# Antibody side-chain swaps against a universal stress protein family protein from Modestobacter roseus

The target, a universal stress protein family protein from Modestobacter roseus (possibly one domain of it): MPAPSLLRVRRSSPVQPPEAAGPPPPGARRRLLAVVLDETDLDTLLPPAIAAAVLDDRPLTVAVLRPSPGWTIDAALVAALAVESERVTGQLTARAGARVRAAGLEPHVVVHHVRGLRGRRRATALTRALREVARRYDAEPIVRPLP

The starting antibody Fv, with heavy chain (HC) and light chain (LC) each numbered sequentially: VH: EVQLQESGPSLVKPSQTLSLTCSVTGDSITKSPWSWIRKFPGNKLEYMGYIASDGYTEYHPSLKSRISITRDTSKNQYYLQLNSVTTEDTATYYCASTRSGVWGAGTTVTVSS VL: DIVLTQSPATLSVTPGDSVSLSCRASQSINQALHWYQQKSHESPRLLIKYVSKSLSGIPSRFSGSGSGTDFTLSINSVETEDFGMYFCQQMLSEPLTFGGGTKLEIK

This is the structural model for those sequences.
């Protein structure tokens, strides 16, 4: 099962992502990107993205954006919140994978931890994260959470 | 071009295990999801579950404790196993490709003493 | 579970008539709805996926529309080979479910 219960994907570190060497060949179909934050987004944003991918015969990446935890409080409290956050992340990725598979698409679900998702700079953080994920996977964004 | 054919017993006794085979031609079972669907007397359809291209399975929650869908890629076949059947499992069973929308002809299974 | 309610249960028409078959979902399923046809003594086949995408080989007289909770399968100028059962199916979430069907029959 490629959507393992162990999908404890850390924030993508700045390692060597796949590099696009130039424009894709004529006729190549670029990967679609769906960006989701929570279960509501899975129910509202993912279905139209899956439909677009199936109807256009294009591969789909689902990026689950998760807030980075803050470290300004008691270390024990931060650790407990991190455990709960990992449980939620695992649940979101498993559910997204199941829906992608049911539609006959190859599952590709990634997790990125993002600073600022819960602050006044949410719109900026979402836009930056979307650009970073789109570049990393050479993917065309088709759905995203509202800022 | 894709063809599916169910095979297996037409009569099964209560508490036994129902085992069906779907033979697929014209496409590889390693692609697209392959499902089992049943039609009860009265024309009600129930989606029982599927096996995906990567081998992942998903089952109807009411069947989860007693259903298994497996495949043998070398034979281009996939299978339904339903344990502990009762008369309420009497139905016509179809295998189907969700992606191509092609179904097998169906096999009627009666669960009776 | 997402319940799909199809109406009418039976639709009696004369060849050449244009008809609409309704499927209503108990909650929004966006565009995750498929239509199947089952003629007498035949297995079901997929006609339309994701509301409006007809499969290869499906006559152009079949079309689908709708979104959210209300969906329609339209058949323009029904032909004699179109009589049979029509089912909708939702693909939004597990368990995947079917509607109860509409029987299209000759008047």
């Amino acid at each position: 099962m490629p959507a393992p219960s162990l999908l404890r994907v850390r924030r993508s570190s700045p390692v060597q992502p796949p590099e696009a060497a130039g424009p894709p060949p004529p006729g190549a179909r670029r990967r679609l990107l769906a960006v989701v934050l929570d279960e509501t987004d899975l129910d509202t944003l993912l279905p139209p993205a899956i439909a677009a991918a199936v109807l256009d015969d294009r591969p789909l990446t689902v990026a689950v954006l998760r807030p980075s935890p803050g470290w300004t409080i008691d270390a024990a409290l931060v650790a407990a919140l991190a455990v709960e956050s990992e449980r939620v992340t695992g649940q979101l990725t498993a559910r997204a994978g199941a829906r992608v598979r049911a539609a006959g698409l190859e599952p590709h679900v990634v997790v990125h931890h993002v600073r600022g998702l819960r602050g006044r700079r949410r719109a900026t953080a979402l836009t930056r994260a979307l650009r970073e994920v789109a570049r990393r996977y050479d993917a065309e964004p088709i759905v995203r959470p509202l800022p | 071009e894709v063809q599916l054919q169910e095979s297996g017993p037409s009569l099964v006794k209560p508490s036994q295990t129902l085992s069906l085979t779907c033979s697929v031609t014209g496409d590889s079972i390693t692609k697209s999801p392959w499902s089992w669907i049943r039609k009860f007397p009265g024309n009600k359809l129930e989606y029982m579950g599927y096996i995906a291209s990567d081998g992942y399975t998903e089952y109807h929650p009411s069947l989860k404790s007693r259903i298994s869908i497996t495949r043998d890629t070398s034979k281009n076949q996939y299978y339904l196993q339903l344990n502990s059947v009762t008369t309420e499992d009497t139905a016509t069973y179809y295998c189907a490709s969700t992606r191509s929308g092609v179904w097998g002809a169906g096999t009627t299974v009666t669960v009776s003493s | 579970d997402i319940v799909l309610t199809q109406s009418p249960a039976t639709l009696s028409v004369t060849p050449g008539d244009s008809v609409s078959l309704s499927c209503r979902a108990s909650q929004s399923i966006n565009q995750a709805l498929h239509w199947y046809q089952q003629k007498s003594h035949e297995s079901p086949r997929l006609l339309i996926k994701y509301v409006s995408k007809s499969l290869s080989g499906i006559p152009s007289r079949f079309s689908g529309s709708g979104s959210g909770t209300d969906f329609t399968l339209s058949i323009n100028s029904v032909e004699t080979e179109d009589f049979g059962m029509y089912f909708c199916q939702q693909m939004l979430s597990e368990p995947l479910t079917f509607g109860g069907g509409t029987k299209l029959e000759i008047k």

All structures and binding effects described here were computed, and would need experiments to confirm them.

## Round 1: LC Y50R

With LC Y50R, computed binding went down sharply from the starting design, which remained the baseline. In CDR-L2, the tyrosine had rested against target A51, V54 and L55, a nonpolar patch on a helix. The arginine variant could not be placed reliably on the target. A flexible, charged side chain was probably a poor substitute for a broad ring on that surface.

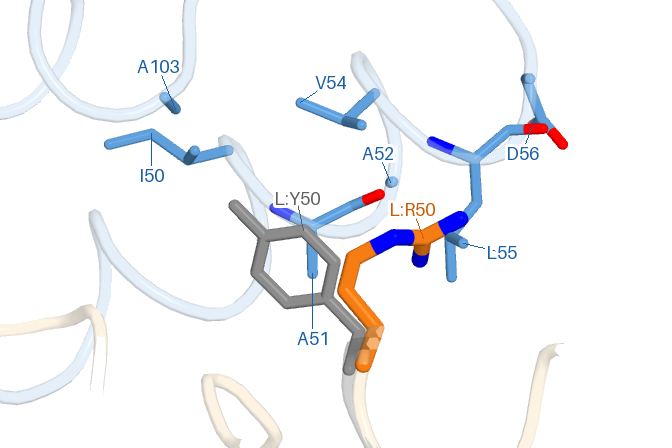
LC Y50R laid onto the earlier pose near target A51, V54 and L55, with the old side chain gray, the new one orange and target residues blue. These views use one predicted model apiece and draw its polar contacts as dashes; the text goes by what most predictions agree on, which may be fewer bonds.

## Round 2: LC N30R

LC N30R was predicted to be very harmful and was dropped. The CDR-L1 asparagine had lain against target P47, whereas arginine left the binding arrangement uncertain. The much longer side chain may have been hard to accommodate so close to the helix.

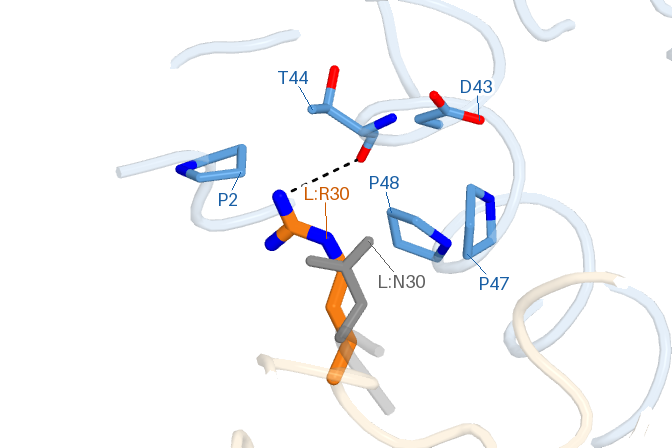
LC N30R with target D43, T44, P47 and P48.

## Round 3: LC A32M

LC A32M came out ahead in the prediction and became the baseline. Alanine at this CDR-L1 position had made no lasting contact, but methionine reached target P47. LC N30 also gained a hydrogen bond to the backbone of target T44, while LC L92 lost its contact with P47. The long, pliable nonpolar side chain plausibly covered the proline ring in a way that alanine could not.

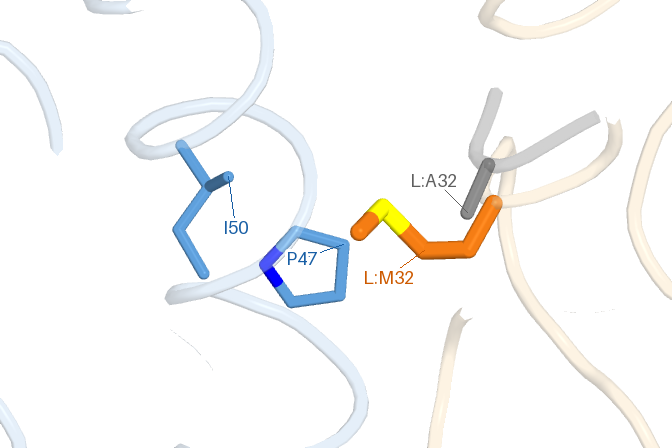
LC A32M beside target P47 and I50.

## Round 4: LC E94N

The LC E94N variant was expected to be a weaker binder, so the glutamate stayed. This CDR-L3 residue had only grazed target A102. Asparagine, shorter and uncharged, held no consistent contact, and the antibody sat differently on the target. The loss of so faint a contact did not readily explain the result.

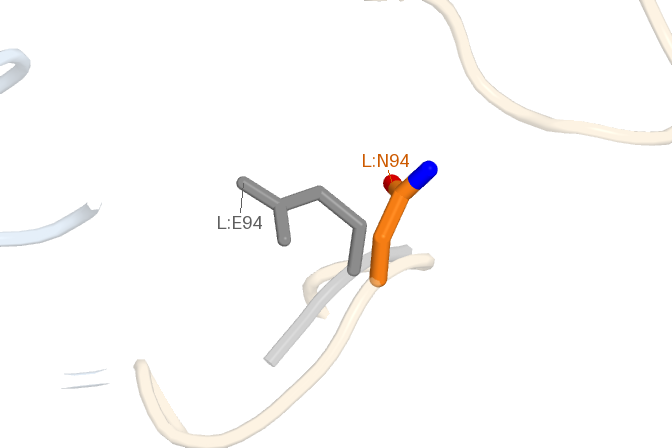
LC E94N with the old binder laid onto the new pose and no target residue close enough to be drawn.

## Round 5: HC Y50F/LC S93V

HC Y50F/LC S93V fell far behind in the prediction, and neither swap was kept. HC Y50, in CDR-H2, had leaned on target A102 and hydrogen-bonded to the backbone of target A98, while LC S93, in CDR-L3, had brushed target R99. No dependable arrangement emerged for the variant. Each swap removed a hydroxyl, and phenylalanine could not have made the bond to A98, but either change might have caused the decline.

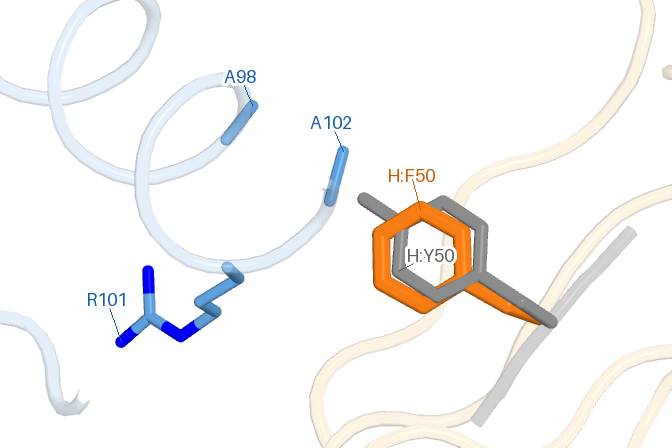
HC Y50F with target A98, R101 and A102.

## Round 6: LC M32V

Computed binding dropped steeply with LC M32V, and methionine was retained. Valine still touched target P47, as methionine had, so the contacts alone did not account for the difference. Being shorter and branched near the backbone, valine may have met the proline at a less favorable distance or angle.

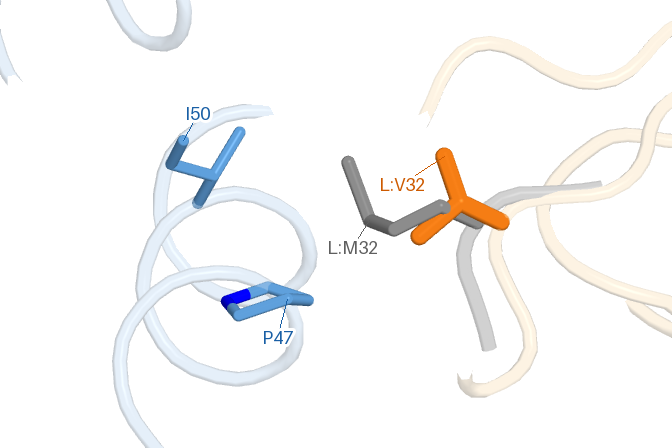
LC M32V beside target P47 and I50.

## Round 7: HC Y56W/LC M32F

The pair HC Y56W/LC M32F was predicted to be strongly harmful and was discarded. HC Y56, in CDR-H2, had lain along target R101, and LC M32 against target P47. With both replaced, the position of the antibody was unresolved. Each swap introduced a bulkier ring system that could have crowded its site, although their effects could not be separated.

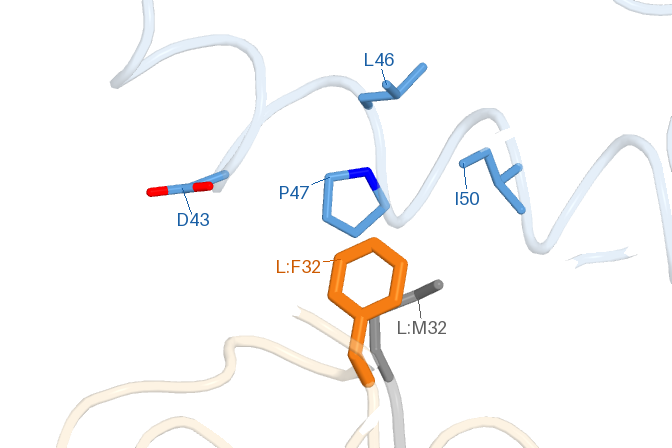
LC M32F laid onto the earlier pose near target D43, L46, P47 and I50.

## Round 8: HC A52S/LC K53Y

HC A52S/LC K53Y was expected to be a much weaker binder, leaving the baseline unchanged. HC A52, in CDR-H2, had nestled against target R101, and LC K53, in CDR-L2, against target L55. The variant gave no trustworthy model of the complex. Serine added polarity at a close contact, and tyrosine replaced a flexible charged chain with a rigid ring. Either could have disturbed the fit.

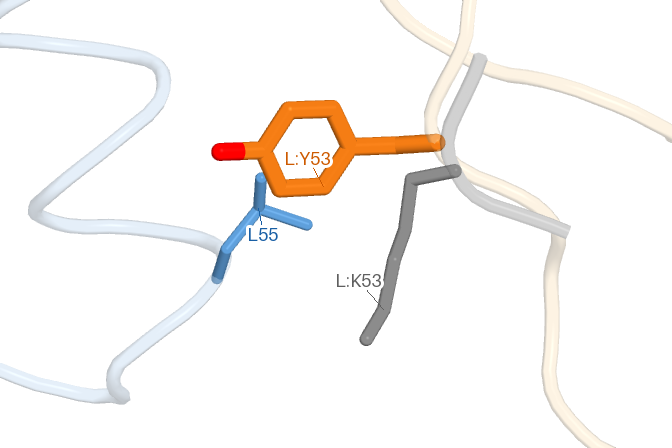
LC K53Y laid onto the earlier pose beside target L55.

## Round 9: HC D54H

HC D54H sent computed binding down by a wide margin and was not adopted. The CDR-H2 aspartate had both pressed against target R101 and formed a salt bridge with it. Histidine made no persistent contact, and the antibody shifted to another pose. Losing a negative charge well placed to meet the arginine was a likely cause.

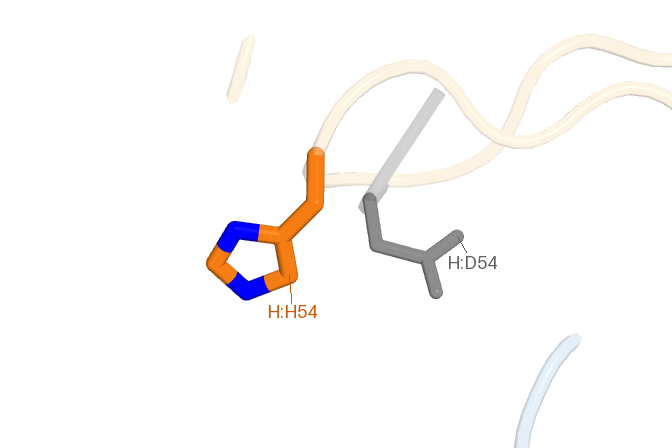
HC D54H with the old binder laid onto the new pose and no target residue near enough to be shown.

## Round 10: LC L92R

LC L92R came out behind in the prediction, and leucine was kept. In the baseline, the backbone of this CDR-L3 residue hydrogen-bonded to target R99. Arginine lost that bond and lay against target D43 instead, without forming a salt bridge. A positive charge near R99 may have been unfavorable, and the new contact apparently did not compensate.

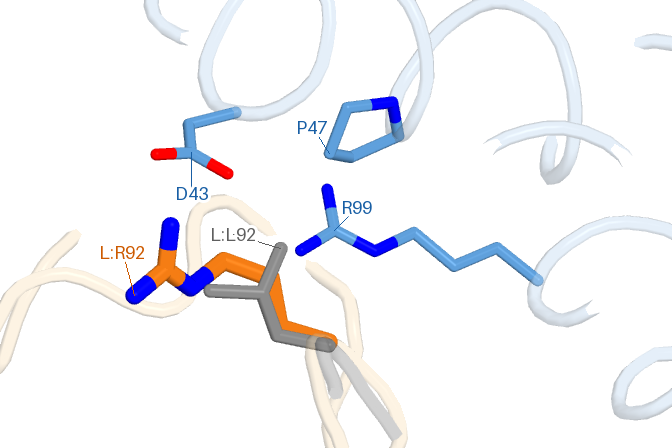
LC L92R among target D43, P47 and R99.

## Round 11: HC A52D

The swap HC A52D was predicted to be severely harmful, so it was set aside. Alanine had sat directly against target R101, and with aspartate the antibody could not be positioned with confidence. An acid next to an arginine might seem attractive, but HC D54 already supplied that partner. The site probably suited a small nonpolar group, a reading consistent with the serine variant of round 8.

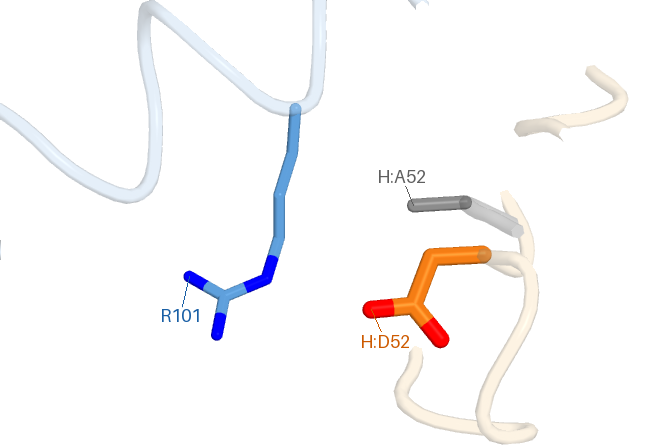
HC A52D laid onto the earlier pose beside target R101.

## Round 12: HC D54E

With HC D54E, the antibody was expected to be a far weaker binder, and aspartate again stayed. Glutamate preserved the charge that had paired with target R101, yet no reliable pose was found. Together with the histidine result, this suggested that the salt bridge depended on reach as well as charge, and that one extra methylene was enough to misplace the carboxylate.

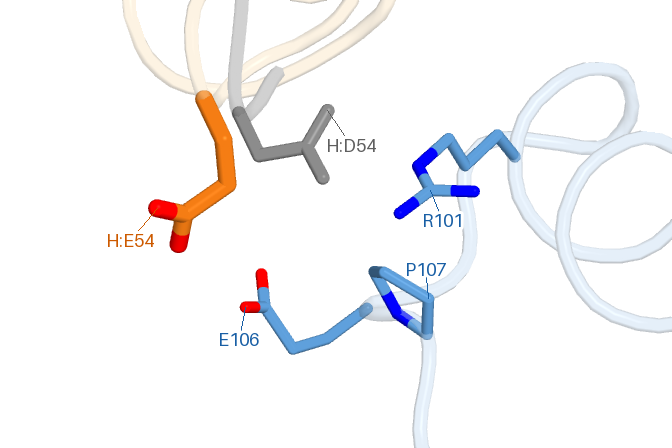
HC D54E laid onto the earlier pose near target R101, E106 and P107.

## Round 13: HC P33A/LC L96F

Computed binding went up with HC P33A/LC L96F, and both swaps joined LC M32 in the baseline. The CDR-H1 proline had rested on target G104, whereas alanine only skimmed target R101, A102 and G104. In CDR-L3, leucine had made no sustained contact, but phenylalanine reached A102. HC T98, in CDR-H3, also came to lie against target A103. The larger ring may have filled a gap while the smaller alanine let the helix end settle, but neither swap was tested alone.

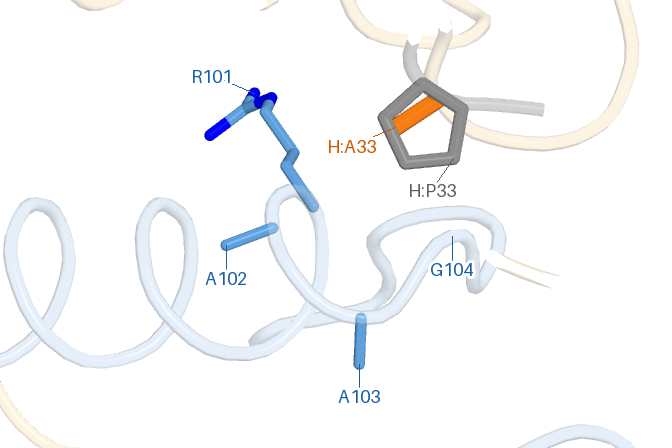
HC P33A with target R101, A102, A103 and G104.

## Round 14: HC T30D/LC Y50G

HC T30D/LC Y50G came out far behind in the prediction and was abandoned. HC T30, in CDR-H1, had no regular partner on the target, while LC Y50 had covered target A51, V54 and L55. The variant yielded no credible pose. Removal of the ring was the likelier cause, given round 1, although a contribution from the new aspartate could not be excluded.

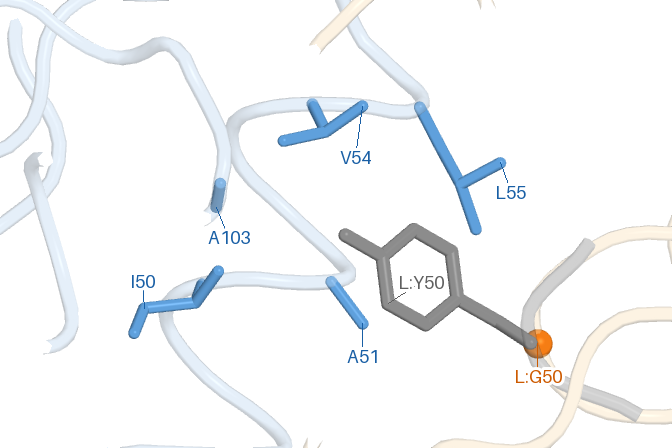
LC Y50G laid onto the earlier pose near target A51, V54 and L55.

## Round 15: HC S53R/LC L92Y

HC S53R/LC L92Y was predicted to be harmless but no real improvement, so the baseline stood. HC S53, in CDR-H2, had lightly touched the target loop at L105, E106 and P107, whereas arginine formed a salt bridge with target D57. LC L92 had contacted target R99 through packing and a backbone hydrogen bond. Tyrosine instead bonded to the backbone of target T44 and lay against target P48. Because the pose had changed, these contacts seem to have replaced the old ones without adding to them.

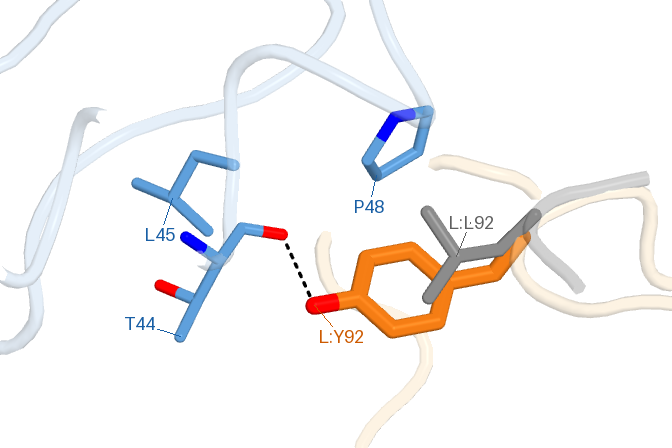
LC L92Y with the old binder laid onto the new pose, near target T44, L45 and P48.

## Round 16: HC S32D

HC S32D was predicted to be helpful and was carried forward. Like serine before it, the CDR-H1 aspartate made only glancing contact with target G104. The gain appeared in CDR-H3, where HC R99 formed a hydrogen bond to the backbone of target V54. The new negative charge may have helped orient that arginine, though this indirect effect remained an inference.

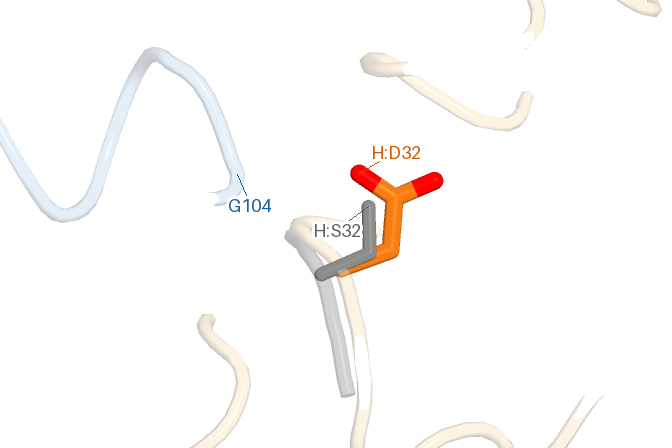
HC S32D beside target G104.

## The design with HC S32D/HC P33A/LC A32M/LC L96F

The best design came from round 16. It had a confidently modelled interface and was expected to be a much stronger binder than the starting antibody.

Its sequence was: VH: EVQLQESGPSLVKPSQTLSLTCSVTGDSITKDAWSWIRKFPGNKLEYMGYIASDGYTEYHPSLKSRISITRDTSKNQYYLQLNSVTTEDTATYYCASTRSGVWGAGTTVTVSS VL: DIVLTQSPATLSVTPGDSVSLSCRASQSINQMLHWYQQKSHESPRLLIKYVSKSLSGIPSRFSGSGSGTDFTLSINSVETEDFGMYFCQQMLSEPFTFGGGTKLEIK

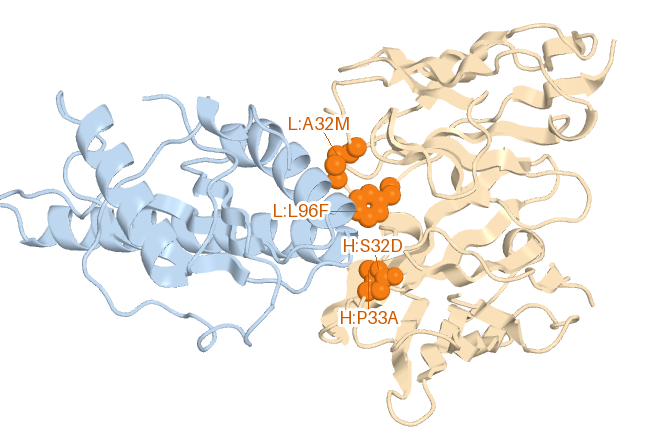
The whole final complex, with the target pale blue, the binder pale orange and the side chains that differ from the start as orange spheres.

## What the predictions favored

On the target's helical stretch from D43 to L55, the predictions favored nonpolar cover with well-placed backbone hydrogen bonds. Aromatic LC Y50 lay over A51, V54 and L55, with LC K53 alongside. Flexible LC M32 met P47, while compact, polar LC N30 bonded to the backbone of D43 and T44. LC L92 linked P47 to target R99.

Around target R101, they favored a short acid at HC 54, a small nonpolar residue at HC 52, and the flanking rings of HC Y50 and HC Y56. LC F96 and HC T98 covered target A102 and A103, with alanine accepted at HC 33. Aspartate was preferred to serine at HC 32, and positively charged HC R99 bonded to the backbone of target V54 and formed a salt bridge with target D57.

The single swaps that the predictions argued against were arginine at LC 30, 50 or 92, valine at LC 32, asparagine at LC 94, aspartate at HC 52, and histidine or glutamate at HC 54. Bulkier rings at HC 56 and LC 32 were disfavored together, but were never tested apart. Overall, computed binding rose when the main contacts were preserved and positions with little or no contact were refined, and at the main contacts even a chemically similar replacement could be costly.